Interviewer: Which surface does this binder cover, and what are the sequences behind it? I have the target as an Xcc1710-like domain-containing protein from Alphaproteobacteria: MTQRRPRVWKSSRPRKRPDPLEFKEVTSQQETAISSYGDGGFRIGEQRSKGSILITPKGYYPWDAVEMASATLDNLKLIMDQSADIDILLVGTGDNMRPLNKPLRTSLEAAGIAVDIMATGAAARTYNILLAEGRKVAAALIAID

The starting design is a 76-residue minibinder: GKEIDVEIDFVSGRAYATILVREKTKNGSPIKDLQLYLVVNSEEELKEAEKSEKKMKKLRKFLKKEFRKFLKKKFQ

Designer: It covers an extended target segment from Leu21 to Val26, a neighbouring stretch from Ser35 to Asp39, and a helix face bearing Arg125, Ile129 and Glu133. All structures and binding changes here are computed predictions, with nothing measured at the bench.

Interviewer: Are I31F, Q35T and E66K together likely to make the binder stickier?

Designer: Yes, it is predicted to be far stickier. On the binder's third strand, Phe31 trades a backbone hydrogen bond to target Ser36 for packing against target Tyr37 and Arg48. The shorter Thr35 leaves target Val26 and Arg125 for Glu25, while binder Leu36 takes over the backbone pairing with Val26. On the second helix, Lys66 keeps target Leu21 and adds Phe23. The pose shifts and no substitution is isolated, so the credit is shared. This becomes the running best.

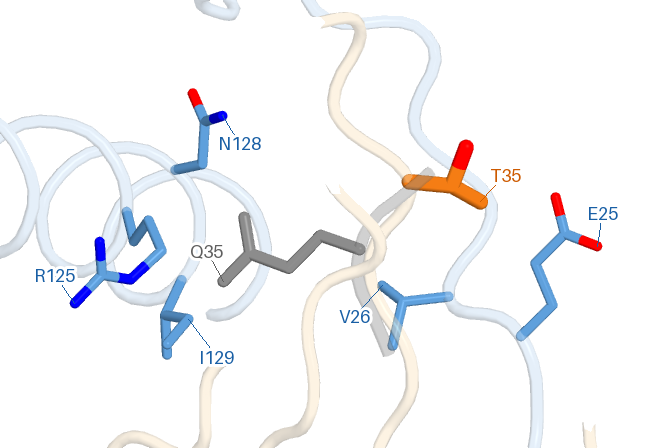
Q35T, with the old side chain in gray, the new one in orange, and target residues including Glu25, Val26 and Arg125 in blue. The close-ups each come from a single predicted structure, whose polar contacts are dashed; a bond that most other predictions lack is treated as absent in the text.

Interviewer: Does F67H bring about stronger binding than that of the running best?

Designer: No, predicted binding weakens sharply. Phe67, on the binder's second helix, rests against target Phe23. Histidine makes no lasting contact, and binder Phe70 loses Phe23 too. The smaller, more polar ring probably suits this hydrophobic cluster poorly.

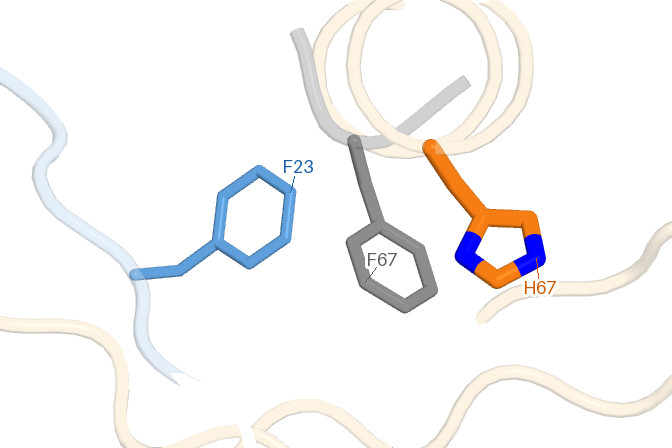
F67H near target Phe23, with the old binder overlaid on the new pose.

Interviewer: Would the D33Q mutant outcompete the running best?

Designer: Yes, plausibly it would, as modelled binding improves. On the third strand, Asp33 forms a salt bridge with target Arg43, whereas neutral Gln33 only grazes target Ser35 and Ser36, so the local contacts don't explain the gain. Elsewhere, binder Asp9, Tyr16 and Ser29 gain packing against target Ile129, Glu133 and Asp39, respectively. Gln33 is carried forward.

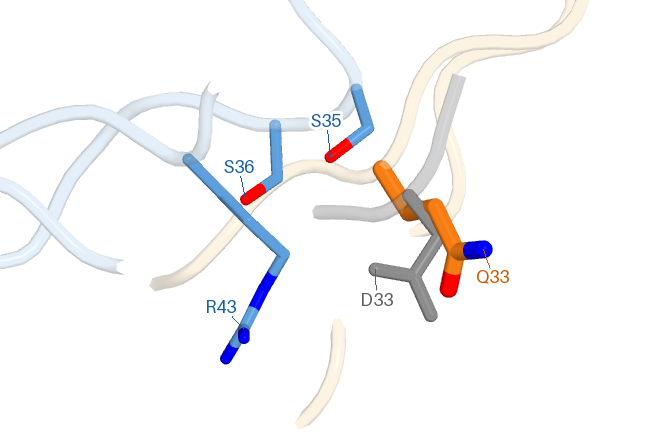
D33Q with target Ser35, Ser36 and Arg43.

Interviewer: How does binding shift, if at all, with L36A, V40F, E44Q and E45I?

Designer: It shifts downward in the prediction. On the third strand, Ala36 keeps the backbone bond to target Val26 but loses leucine's packing against Val26 and Ile129. Phe40 gives up valine's backbone pairing with target Glu22 and touches Leu21 instead. Positions 44 and 45, on the first helix, make little contact either way. I suspect the strand changes, but can't separate them.

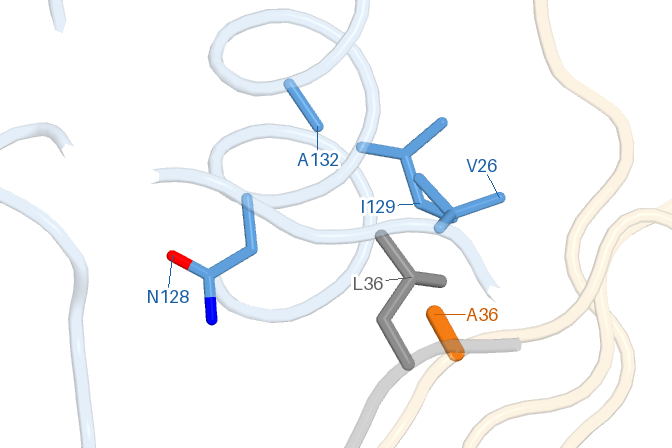
L36A with target Val26, Asn128, Ile129 and Ala132.

Interviewer: If the binder carried E7D, A17I, L34K and F67L, would its binding get stronger?

Designer: No, it is expected to weaken greatly, and no reliable bound arrangement emerges. In the running best, first-strand Glu7 lies against target Arg125, while second-strand Ala17 and helical Phe67 touch target Phe23. Third-strand Leu34 sits among target Ser36, Tyr37, Ala124 and Arg125. A lysine there could be repelled by the arginine, though any of the substitutions might be responsible.

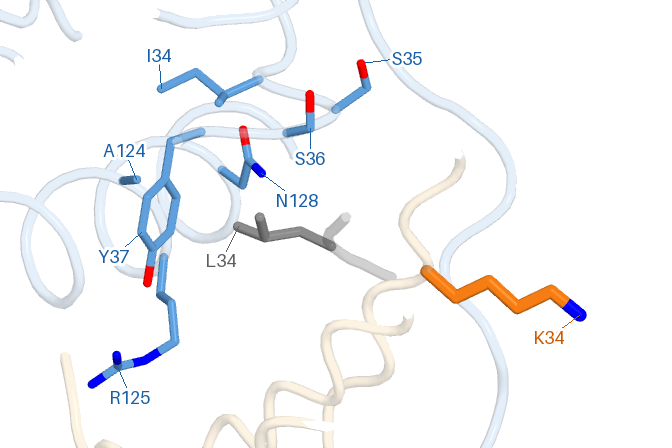
L34K overlaid on the earlier design's pose, near target Tyr37, Ala124 and Arg125.

Interviewer: I need a binder at least as good as the running best. Does the mutant with Y16F, L34R, F62R and L63N clear that bar?

Designer: No, it is predicted to fall far short, and its placement is uncertain. Phe16, on the second strand, lacks the hydroxyl that bonds to target Glu133. Position 34 again puts a positive charge near target Arg125. On the second helix, Phe62 and Leu63 turn polar beside the target's hydrophobic Leu21. Each is a plausible cost.

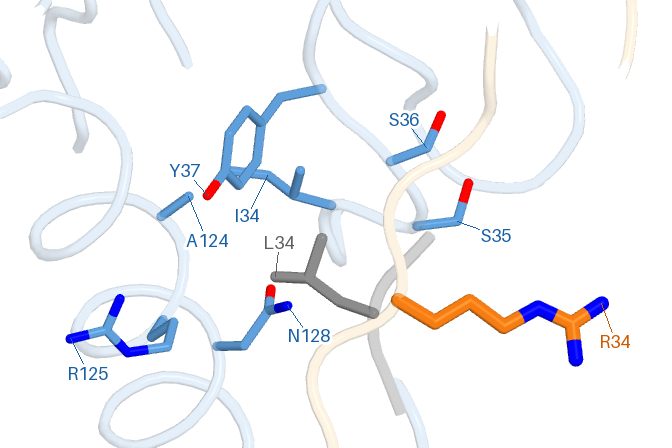
L34R overlaid on the earlier design's pose, near target Tyr37, Ala124 and Arg125.

Interviewer: Are F31L, Q33E, Y37H and F70N likely to make it stickier?

Designer: No, it is likely far less sticky, with no dependable pose to inspect. In the running best, binder Phe31 and Gln33 lie by target Ser36, binder Tyr37 spans target Phe23 to Glu25, and binder Phe70 meets Phe23. Shrinking both aromatics around Phe23 may remove useful packing, but that is a guess.

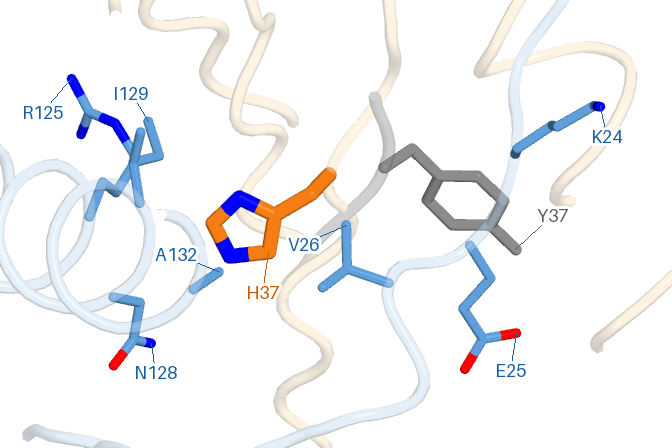
Y37H overlaid on the earlier design's pose, near target Lys24, Glu25 and Val26.

Interviewer: Does D9E bring about stronger binding?

Designer: No, computed binding drops steeply. On the first strand, glutamate keeps aspartate's salt bridge with target Arg125 and its contact with Ile129. Binder Leu34 moves from target Ser36 and Ala124 toward Ile34. The longer side chain may nudge the fit, but the contacts don't account for so large a loss.

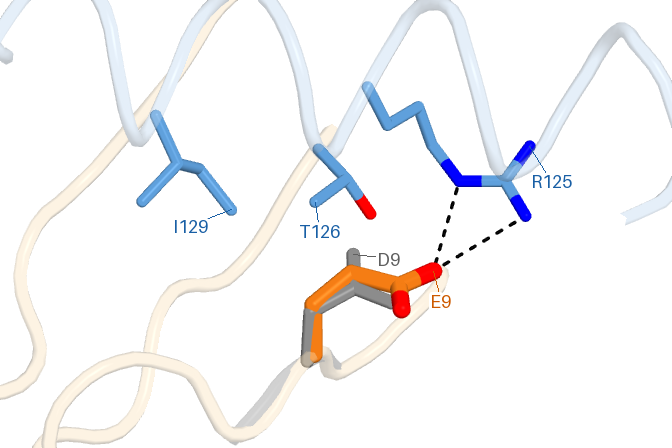
D9E with target Arg125, Thr126 and Ile129.

Interviewer: Would a mutant with S29I, P30E, F31M and N41G outcompete the running best?

Designer: Yes, the prediction favors it. At the start of the third strand, Ile29 takes over backbone pairing with target Asp39 from Pro30. Glu30 hydrogen-bonds to target Ser36 and forms salt bridges with Arg43 and Arg48, a natural match of charges. Met31 leaves Ser36 to pair with the backbone of target Tyr37. In a binder loop, Gly41 loses asparagine's hold on target Asp19 and Pro20. None can be credited alone, and all are carried forward.

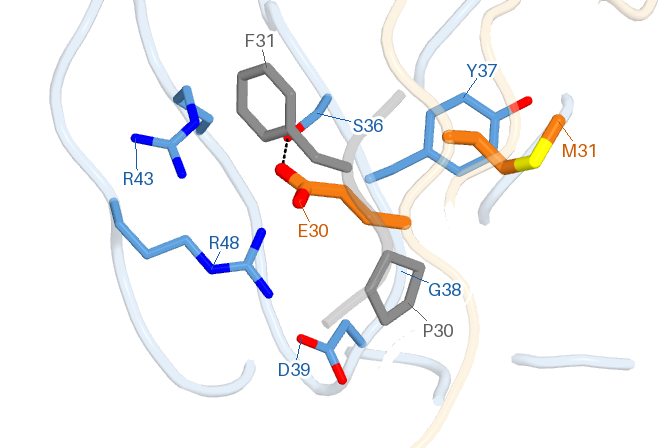
P30E and F31M near target Ser36, Tyr37, Arg43 and Arg48, with the old binder overlaid on the new pose.

Interviewer: Can you tell me how binding shifts with S12N, N27K, V40K and E44Y?

Designer: The predicted shift is far downward. In the loops, Asn12 preserves serine's hydrogen bond to target Glu133, and position 27 stays marginal. Lys40 still pairs with target Glu22 but loses contact with Lys24, perhaps through charge repulsion. Tyr44 gives up the salt bridge that Glu44 now makes with target Lys16. Both charge changes are suspects.

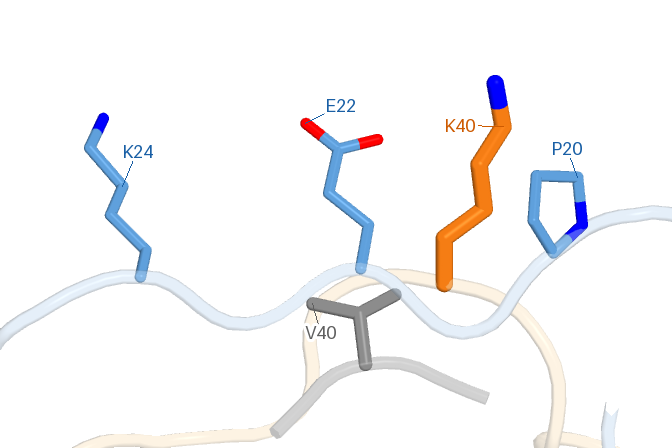
V40K with target Pro20, Glu22 and Lys24.

Interviewer: If the binder carried L63A, would it hold on more tightly?

Designer: No, its modelled grip would weaken a great deal. Leu63, on the second helix, presses against target Leu21, which alanine hardly reaches. Farther off, binder Val11 loses target Thr126 and Leu130. The leucine's bulk probably helps seat the whole binder.

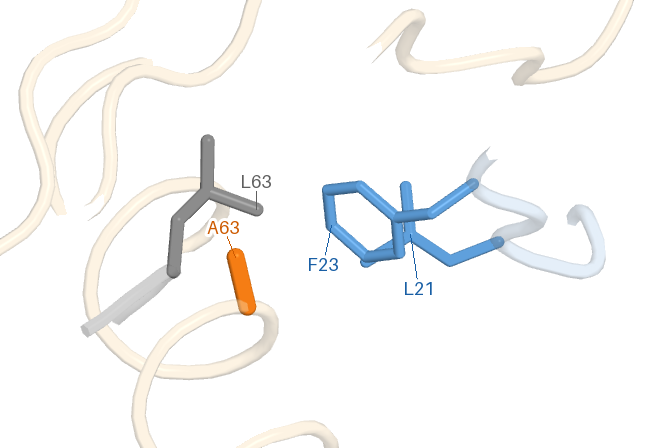
L63A with target Leu21 and Phe23.

Interviewer: I still need to match the running best. Does the mutant with N27K, Q33S and E44S manage that?

Designer: No, it is expected to miss by a wide margin. In the running best, Gln33 now hydrogen-bonds to target Asn128 and the backbones of Ile34 and Ala124, and packs against target Tyr37 and Arg125. Serine seems too short for this and only brushes target Ser35 and Ser36. Ser44 also loses the bridge to target Lys16, while Lys27 makes no steady contact, so the blame can't rest on position 33 alone.

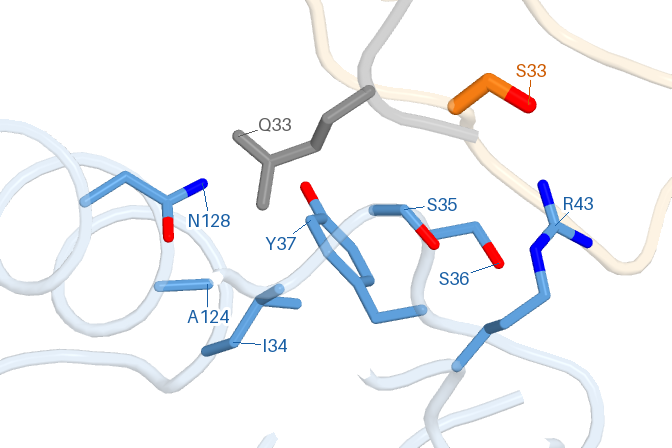
Q33S with target residues including Ile34, Tyr37, Ala124 and Asn128.

Interviewer: Is L36Q likely to make the binder stickier?

Designer: No, predicted binding is about unchanged. Gln36 retains leucine's backbone pairing with target Val26 and its packing against Val26 and Ile129, and adds a hydrogen bond to the backbone of Arg125. Since alanine loses that packing, reach may matter more here than a purely hydrophobic side chain. The running best keeps leucine.

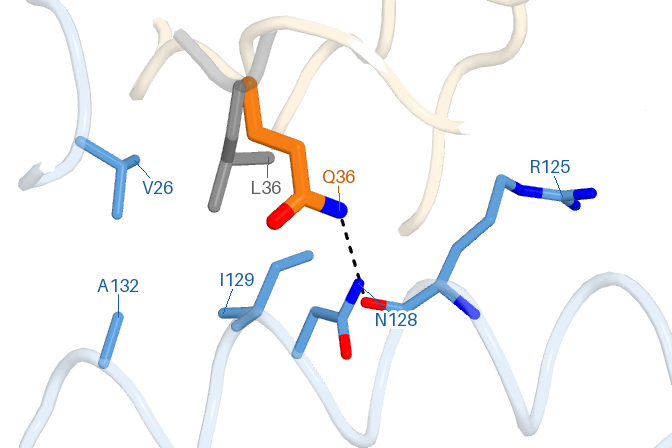
L36Q with target Val26, Arg125, Asn128 and Ile129.

Interviewer: Does G28Y bring about stronger binding?

Designer: No, predicted binding is much weaker. Gly28, in the loop before the third strand, scarcely meets the target. Tyrosine packs against target Asp39, but the pose shifts, and binder Thr25 and Ile29 lose their hydrogen bonds to that residue. The loop may need glycine's small size or flexibility.

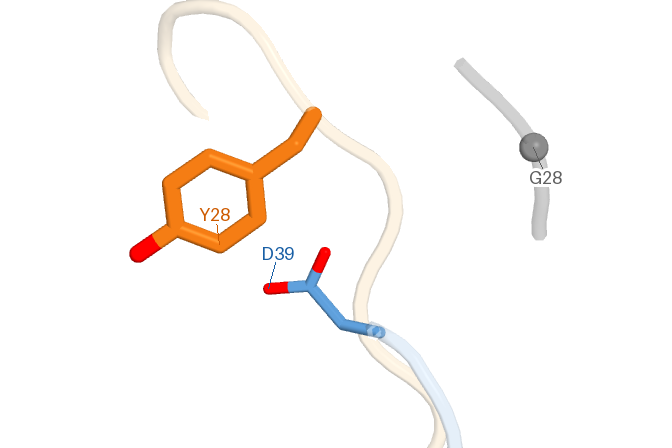
G28Y near target Asp39, with the old binder overlaid on the new pose.

Interviewer: Would a mutant with E7D, Y37E, K66W and F70V outcompete the running best?

Designer: No, it would plausibly lose heavily, judging by the prediction. Asp7 gains a salt bridge with target Arg125, Glu37 gains one with target Lys24, and Trp66 keeps lysine's contact with target Leu21. But position 37 loses target Phe23 and Glu25, Val70 hardly reaches Phe23, and the pose shifts. The new charge pairs apparently don't make up for the lost aromatic packing.

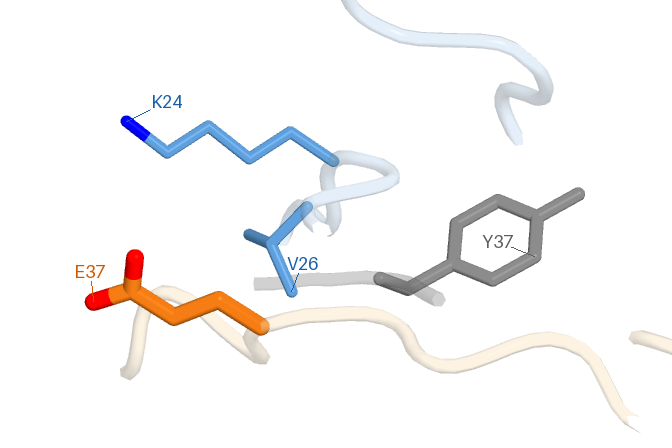
Y37E near target Lys24 and Val26, with the old binder overlaid on the new pose.

Interviewer: How does binding shift with N27D, F67Y and F70Y?

Designer: It shifts far downward in the model. Asp27 remains marginal beside target Asp39. Both phenylalanines pack against target Phe23, whereas Tyr67 hydrogen-bonds to its backbone and Tyr70 to target Glu25. Trading hydrophobic packing for polar bonds may be costly, as F67H also suggests, though an acid near Asp39 could contribute.

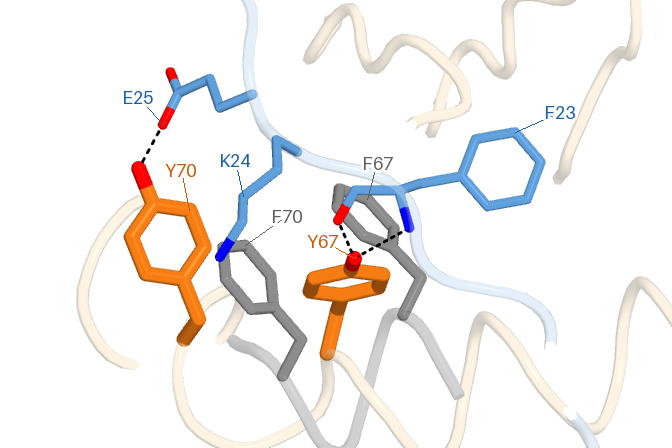
F67Y and F70Y near target Phe23, Lys24 and Glu25, with the old binder overlaid on the new pose.

Interviewer: Which design comes out best overall?

Designer: The one carrying S29I, P30E, I31M, D33Q, Q35T, N41G and E66K relative to the start. It has a confidently modelled interface and is predicted to bind far better than the starting design.

Its sequence is: GKEIDVEIDFVSGRAYATILVREKTKNGIEMKQLTLYLVVGSEEELKEAEKSEKKMKKLRKFLKKKFRKFLKKKFQ

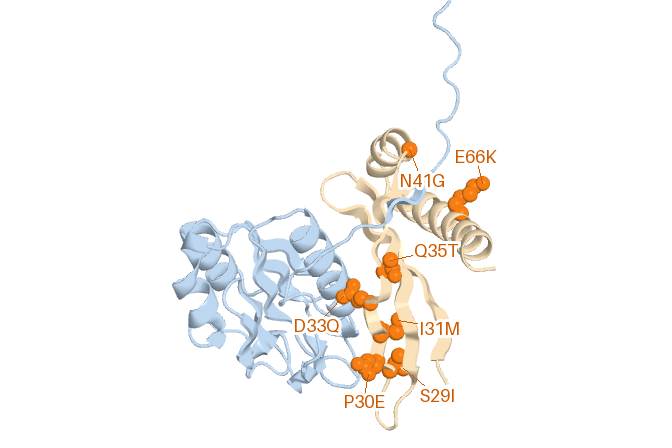
The whole final complex, with the target in pale blue, the binder in pale orange and side chains that differ from the start as orange spheres.

Interviewer: So what does this target want from a binder?

Designer: The predictions favor a third strand that pairs its backbone with both target stretches, using binder positions 29, 31 and 33 on one, and 36, 38 and 40 on the other. They favor large hydrophobic side chains over target Leu21 and Phe23, with the clearest evidence for binder Leu63 and Phe67, and support from grouped substitutions for Phe62, Tyr37 and Phe70.

Against the target's helix, they favor binder Asp9 over glutamate, glutamine at 33, and leucine or glutamine at 36, with Val11 packing nearby and Ser12, Arg14 and Tyr16 engaging target Glu133. Acidic side chains at binder positions 30 and 44 appear to suit the target's basic residues, though neither is isolated.

They argue against shrinking the hydrophobic cluster or making it polar, against bulk at binder Gly28 and, more tentatively, against positive charges at binder positions 34 and 40. An added salt bridge or hydrogen bond doesn't guarantee better predicted binding, especially when it displaces packing or backbone pairing.